# Nanobody variants against an actinomycete carrier domain-containing protein

The surface covered by the nanobody was a largely helical face, with an adjoining loop, of a carrier domain-containing protein from Actinomycetes. All structures and effects came from computed models and their comparison, not from measurement.

Target sequence: MSDTKTTLAQLISTVTDLPPEQITDERRFDELDNWTSHTALRLFTALEDRFAIRLDLKTYFQTPTVAALADLIATARPASLPRLR

Starting nanobody: QVQLQESGGGLVQAGGSLRLSCAASGFISSINIMGWYRQAPGKEREFVAAISRPGGTVYADSVKGRFTISRDNAKNTVYLQMNSLKPEDTAVYYCAAVDEFRGEEDDYWGQGTQVTVSS

In silico complex, binder last:
Amino acid sequence: MSDTKTTLAQLISTVTDLPPEQITDERRFDELDNWTSHTALRLFTALEDRFAIRLDLKTYFQTPTVAALADLIATARPASLPRLR
Amino acid sequence: QVQLQESGGGLVQAGGSLRLSCAASGFISSINIMGWYRQAPGKEREFVAAISRPGGTVYADSVKGRFTISRDNAKNTVYLQMNSLKPEDTAVYYCAAVDEFRGEEDDYWGQGTQVTVSS
Repeated sequence: MSDTKTTLAQLISTVTDLPPEQITDERRFDELDNWTSHTALRLFTALEDRFAIRLDLKTYFQTPTVAALADLIATARPASLPRLR
Repeated sequence: QVQLQESGGGLVQAGGSLRLSCAASGFISSINIMGWYRQAPGKEREFVAAISRPGGTVYADSVKGRFTISRDNAKNTVYLQMNSLKPEDTAVYYCAAVDEFRGEEDDYWGQGTQVTVSS
């Protein structure tokens, strides 16, 4: 159910060097200690690779919280295909 | 690893234009994001613009509408078209490339190119 959020917290932890338990749903990126534009770009590339998605870079940069980013990722993932495909 | 080579800096009057180029070479297959940062004397380096391999872009508020980032994937070169330049745009401009797998120190930076905008 929150596999996306768990993976996201791990990726954010990796780029910021913060413990994953500090990466909560309501946490704003601009409140994270090691959050810079460069860290944001590193996370962007990791997200696209790990979730096999393409994100709009402008929309991503405007996304203020971990929860909002998880929603963006969920929306960007392909709709479930019928298993018969 | 990856080498970045900037060019196109120089002296220009306010209201003028410059186009910066950044050519990437070496092991570039893992590079998805390239971008520009700048540093004025006595200030911290600040973000200017970035472009992803598919072509999505983002800009700092201070340059929106005046600067355009673009990319030639065949040449692995990123351009920054800077129009309506202001004296506050004076800085050393650095090209950067972000490695898609490292969460650490494998980002790449060029040596910088000086842009000076006179009043």

Numbering was sequential along each chain, with no antibody scheme. Every mutation was in the nanobody, and each variant was compared with the template, the best design up to that point.

1. Gly56Trp (CDR2) with Asp107His (CDR3) was predicted to impair binding. The pair added a bulky ring and removed a negative charge, but neither the starting design nor the variant had a reliable pose, so contacts offered no explanation.

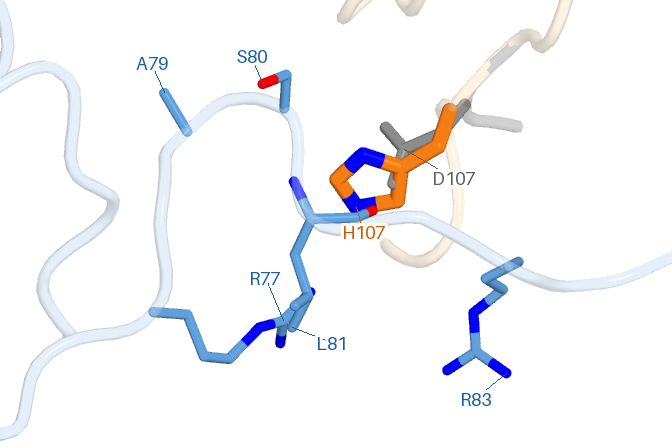
Asp107His near target Arg77, Ser80 and Leu81, with the template overlaid on the variant's pose (old side chain gray, new orange, target residues blue). Only one of the repeated predictions is pictured each time, with dashes for its possible hydrogen bonds; some don't hold up in repeat predictions, and the text doesn't count them.

2. Ile51Tyr with Gly56Tyr was expected to give a weaker binder. Both put aromatic rings into CDR2, and the binding mode remained undefined.

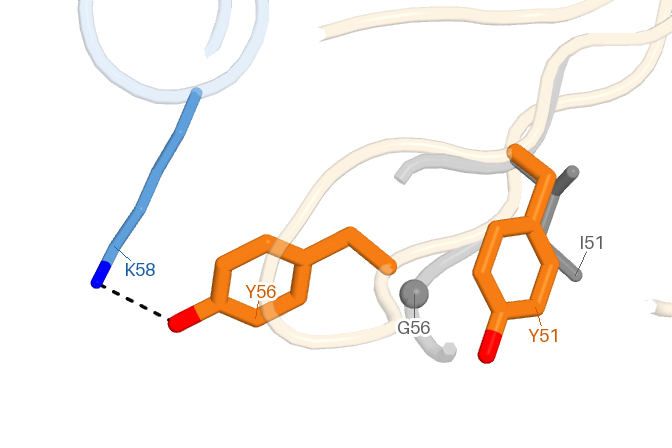
Ile51Tyr and Gly56Tyr near target Lys58, overlaid in the variant's pose.

3. Asn32Ile (CDR1) with Gly103Tyr (CDR3) was predicted to be harmful. A polar amide and a flexible glycine gave way to more hydrophobic residues, whose partners could not be assigned.

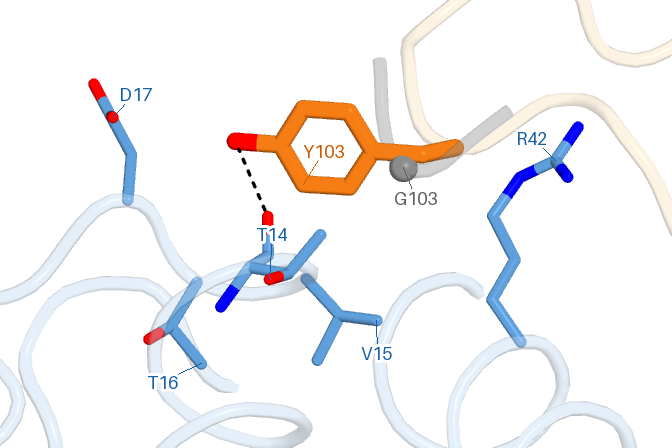
Gly103Tyr with target Thr14, Val15 and Arg42.

4. Combining Ala50Gln (CDR2) and Phe101Tyr (CDR3) weakened predicted binding. Both side chains became larger and more polar, and the pose stayed uncertain.

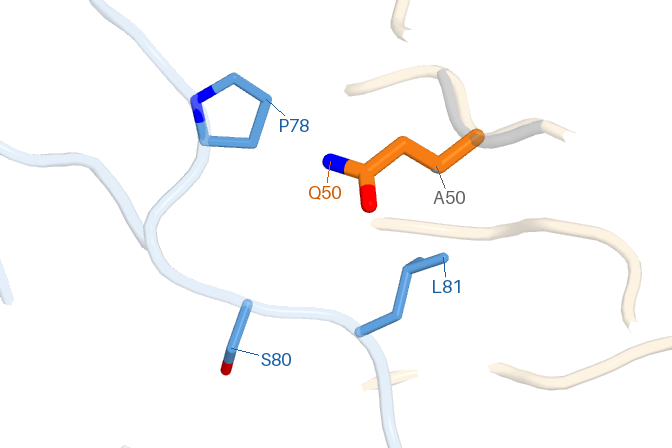
Ala50Gln near target Pro78, Ser80 and Leu81, overlaid in the variant's pose.

5. Val98Lys with Glu100Asp was expected to impair binding. CDR3 gained a positive charge and kept a shortened acid, with no trustworthy contacts to interpret.

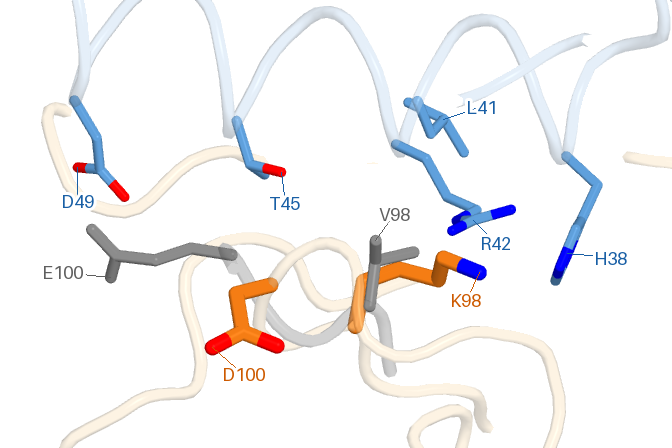
Val98Lys and Glu100Asp with target His38, Arg42, Thr45 and Asp49.

6. The variant carrying Val58Trp (CDR2) and Gly103Ala (CDR3) was expected to be a weaker binder. Both residues grew, but the model did not settle where they lay on the target.

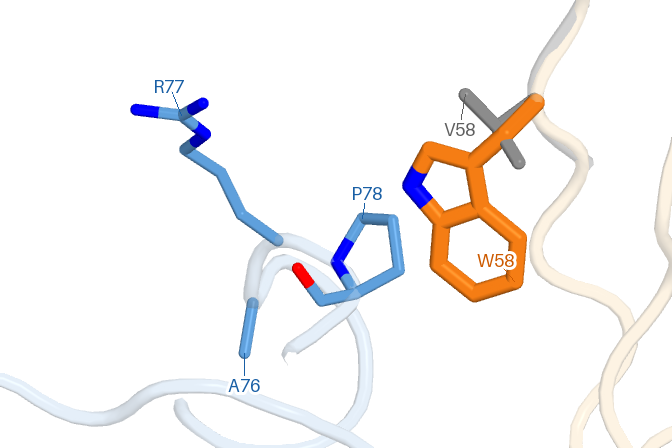
Val58Trp near target Ala76, Arg77 and Pro78, overlaid in the variant's pose.

7. Ala50Lys with Val98Ile was predicted to be harmful. A long cationic side chain entered CDR2 and a larger β-branched one entered CDR3; their effects could not be separated or traced to contacts.

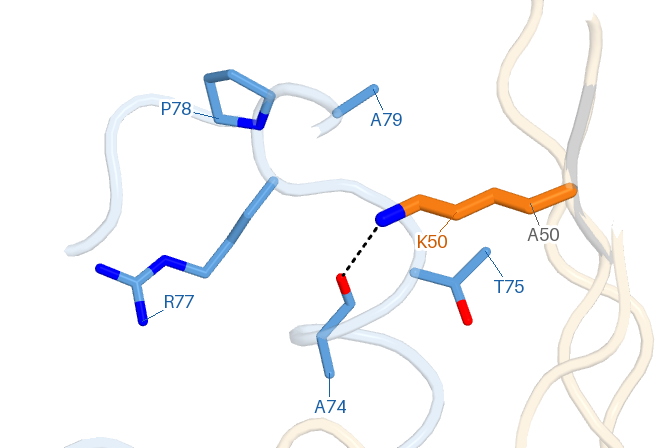
Ala50Lys near target Thr75, Arg77 and Pro78, overlaid in the variant's pose.

8. For Ser52Trp (CDR2) with Glu100Asn, the prediction was weaker binding. Adding an indole ring while removing a CDR3 charge left the placement unresolved.

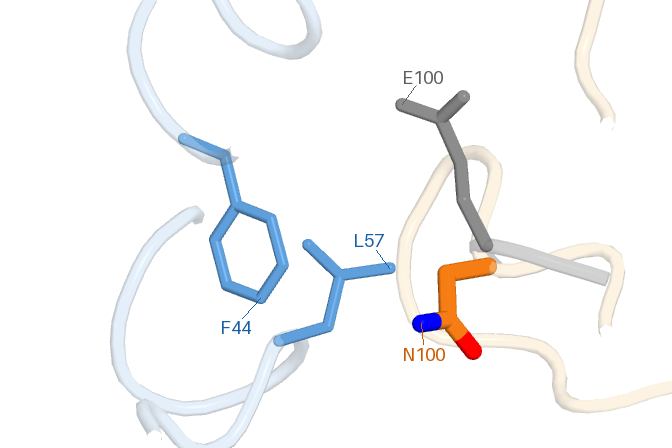
Glu100Asn near target Phe44 and Leu57, overlaid in the variant's pose.

9. Val58Ala with Asp107Gln was predicted to impair binding. The pair trimmed a hydrophobic side chain and neutralized an acid, again without a dependable pose.

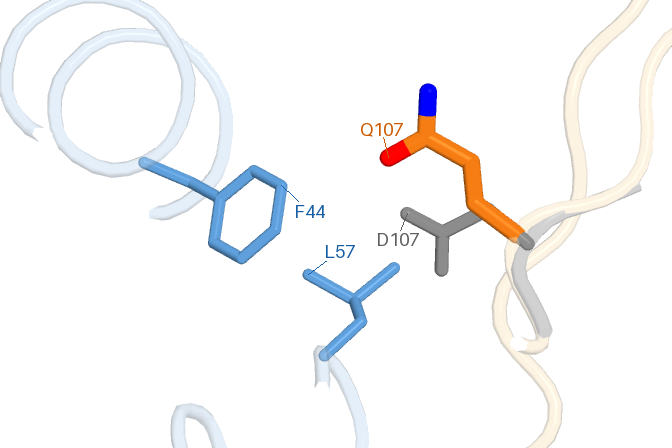
Asp107Gln near target Phe44 and Leu57, overlaid in the variant's pose.

10. Val58Ser with Glu104Trp was expected to be harmful. CDR2 lost hydrophobic surface while CDR3 gained it, and contacts remained uncertain. The starting design was still the template.

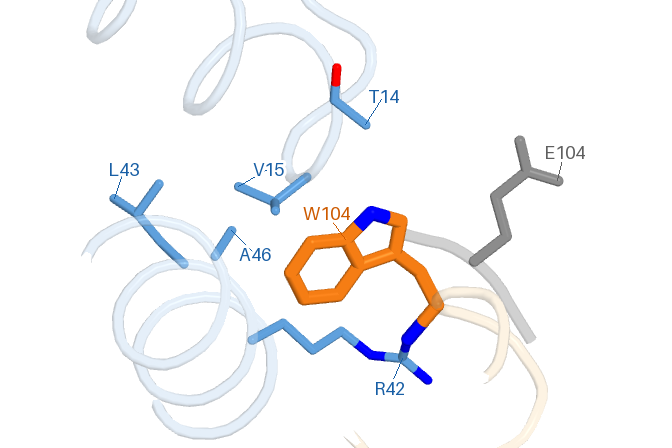
Glu104Trp with target Val15, Arg42, Leu43 and Ala46.

11. Pro54Arg (CDR2) with Glu100Ile was predicted to improve binding, and the variant became the template. Unlike its predecessor, it had a defined pose. Nanobody Arg54 formed a salt bridge with target Glu48 and a hydrogen bond to the backbone of target Leu55. It also lay against the target's own Arg54, despite their like charges. Nanobody Ile100 rested on target Thr45 and Asp49, where glutamate might have been repelled. Charge removal had not sufficed in variant 8, however, and neither mutation was tested alone.

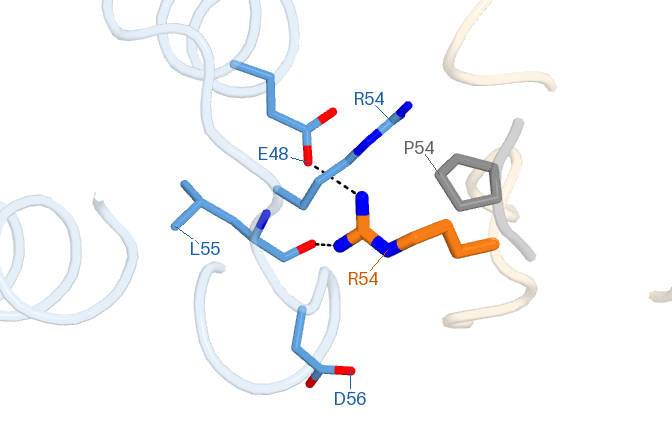
Pro54Arg with target Glu48, Arg54 and Leu55.

12. Val98Ala with Asp106Ser, both in CDR3, was expected to yield a weaker binder. In the template, Val98 had contacted target Arg42 and Thr45, whereas Asp106 had no consistent partner. The variant could no longer be placed reliably, perhaps because alanine was too short to preserve that packing.

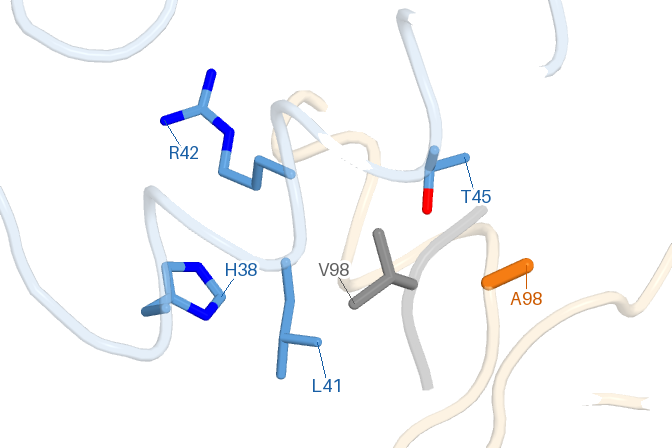
Val98Ala with target His38, Leu41, Arg42 and Thr45.

13. Val98Leu with Arg102Gln (CDR3) was predicted to improve binding greatly, and both were carried forward. Where valine had met target Arg42 and Thr45, leucine fitted against His38, Leu41 and Arg42. Nanobody Arg102 had lacked a stable contact, and Gln102 only grazed target Asp49. Nanobody Asp99 and Phe101 gained backbone hydrogen bonds with target Thr45, and Phe101 also settled against target Arg42. Leucine, which branches farther from the backbone than valine or isoleucine, may have seated the loop better on the helix, although Gln102 could have contributed.

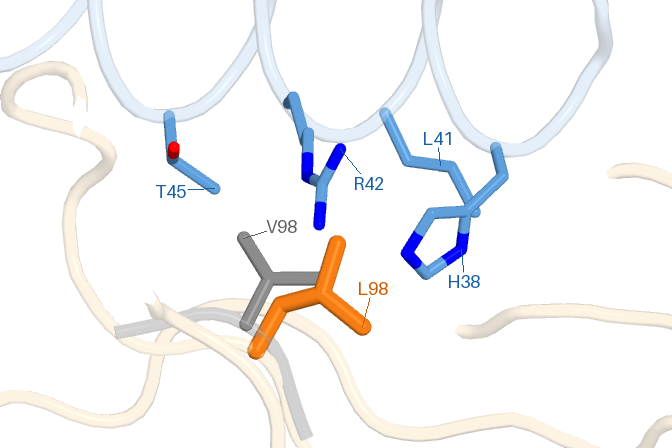
Val98Leu with target His38, Leu41, Arg42 and Thr45.

14. Ala50Phe with Val58Glu was predicted to be severely harmful. Ala50 had sat against target Leu41, and Val58 against target Leu57 and Phe61; the variant lost its defined pose. A phenyl ring may have crowded the first site, and a carboxylate would be costly to bury in the second. This reading fitted the earlier losses with larger residues at position 50 and with Trp, Ala or Ser at 58, although all had accompanying mutations.

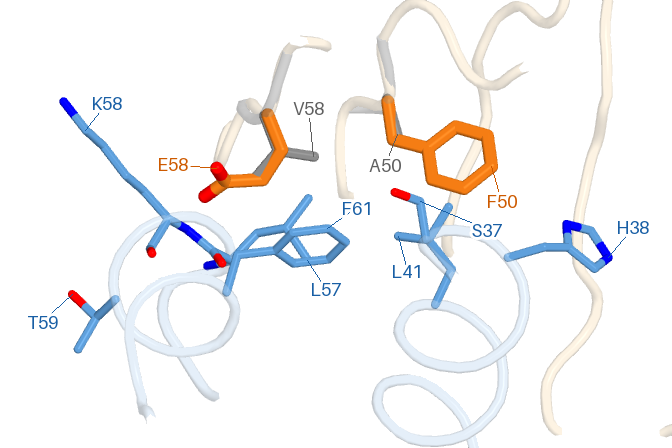
Ala50Phe and Val58Glu near target Leu41, Leu57 and Phe61, overlaid in the template's pose.

15. Ile33Glu (CDR1) with Thr57Val (CDR2) was expected to make a much weaker binder. Ile33 had nestled among target Leu41, Phe44 and Leu57, while nanobody Thr57 only brushed target Leu57 and Lys58. No reliable pose remained, plausibly because a charge had been introduced into this hydrophobic cluster.

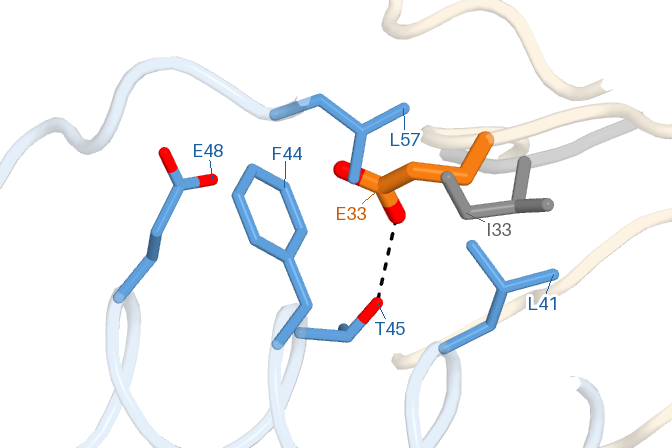
Ile33Glu with target Leu41, Phe44, Glu48 and Leu57.

16. Ile100Leu with Phe101Tyr was predicted to impair binding. Packing at position 100 shifted from target Asp49 to Thr45. Phe101 had touched target Thr14, Val15 and Arg42 and made a backbone hydrogen bond with Thr45, but Tyr101 held no persistent contact. Nanobody Asp99 also lost its backbone bond with target Thr45, and Asp107 its packing against target His38. These conservative changes apparently unsettled CDR3 together, and their shares were unknown.

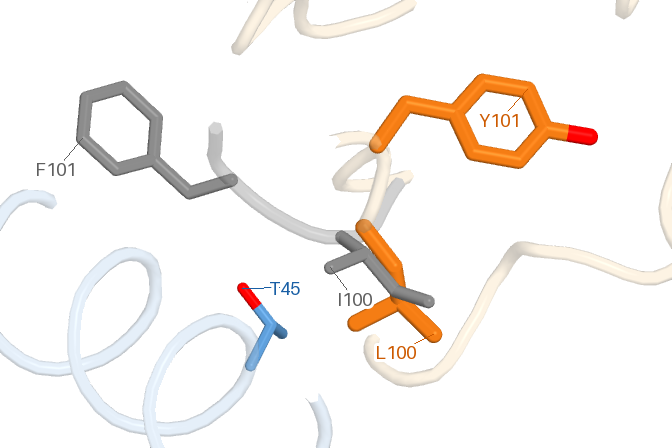
Ile100Leu and Phe101Tyr near target Thr45, overlaid in the variant's pose.

17. Ser52Asn with Asp99Thr (CDR3) was predicted to be helpful, and both were retained. Asn52 lay against target Leu57 as serine had, while Thr99 only skimmed target Thr45, with which Asp99 had made a backbone hydrogen bond. Elsewhere, the hydrogen bond from nanobody Asn32 moved from target Glu48 to Thr45, against which nanobody Ile100 and Glu105 now packed. Ile33 lost contact with target Leu57, and Phe101 with target Thr14. The mutated residues' own contacts did not explain the gain, which may have reflected the rearrangement around Thr45.

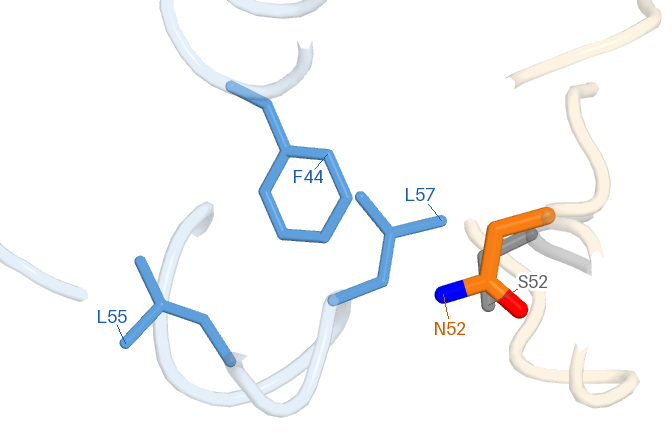
Ser52Asn with target Phe44, Leu55 and Leu57.

Variant 17 was the best design overall, combining Ser52Asn, Pro54Arg, Val98Leu, Asp99Thr, Glu100Ile and Arg102Gln. Its interface was modelled with confidence, and it was expected to be a far stronger binder than the starting nanobody.

Final nanobody: QVQLQESGGGLVQAGGSLRLSCAASGFISSINIMGWYRQAPGKEREFVAAINRRGGTVYADSVKGRFTISRDNAKNTVYLQMNSLKPEDTAVYYCAALTIFQGEEDDYWGQGTQVTVSS

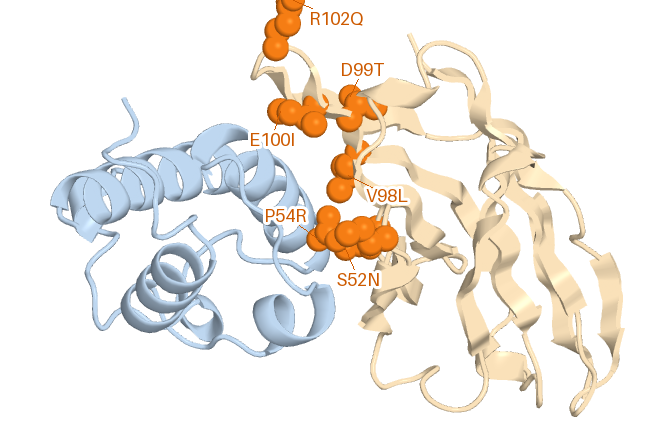
The final complex, with the target pale blue, the nanobody pale orange and side chains that differ from the start as orange spheres.

Taken together, the predictions favored closely fitted aliphatic side chains over the target's hydrophobic patch. Nanobody Leu98 covered target His38, Leu41 and Arg42; Ile33 met Leu41 and Phe44; a small Ala50 adjoined Leu41; and Val58 covered Leu57 and Phe61. Ile100 on target Thr45 and Asp49, and Asn52 on target Leu57, extended this surface. Framework aromatics also took part, with Phe47 on target Ser37 and Leu41, and Trp109 on target His38.

Around that core, the predictions favored matched polar partners: nanobody Arg54 and Glu105 for salt bridges with target Glu48 and Arg42, respectively, Asn32 for a hydrogen bond with target Thr45, and Tyr37 and Asp107 for hydrogen bonds with target His38. With the caveat that mutations were always paired, they disfavored acids at nanobody positions 33 and 58, bulk at 50, truncation at 98, and leucine at 100 combined with tyrosine at 101.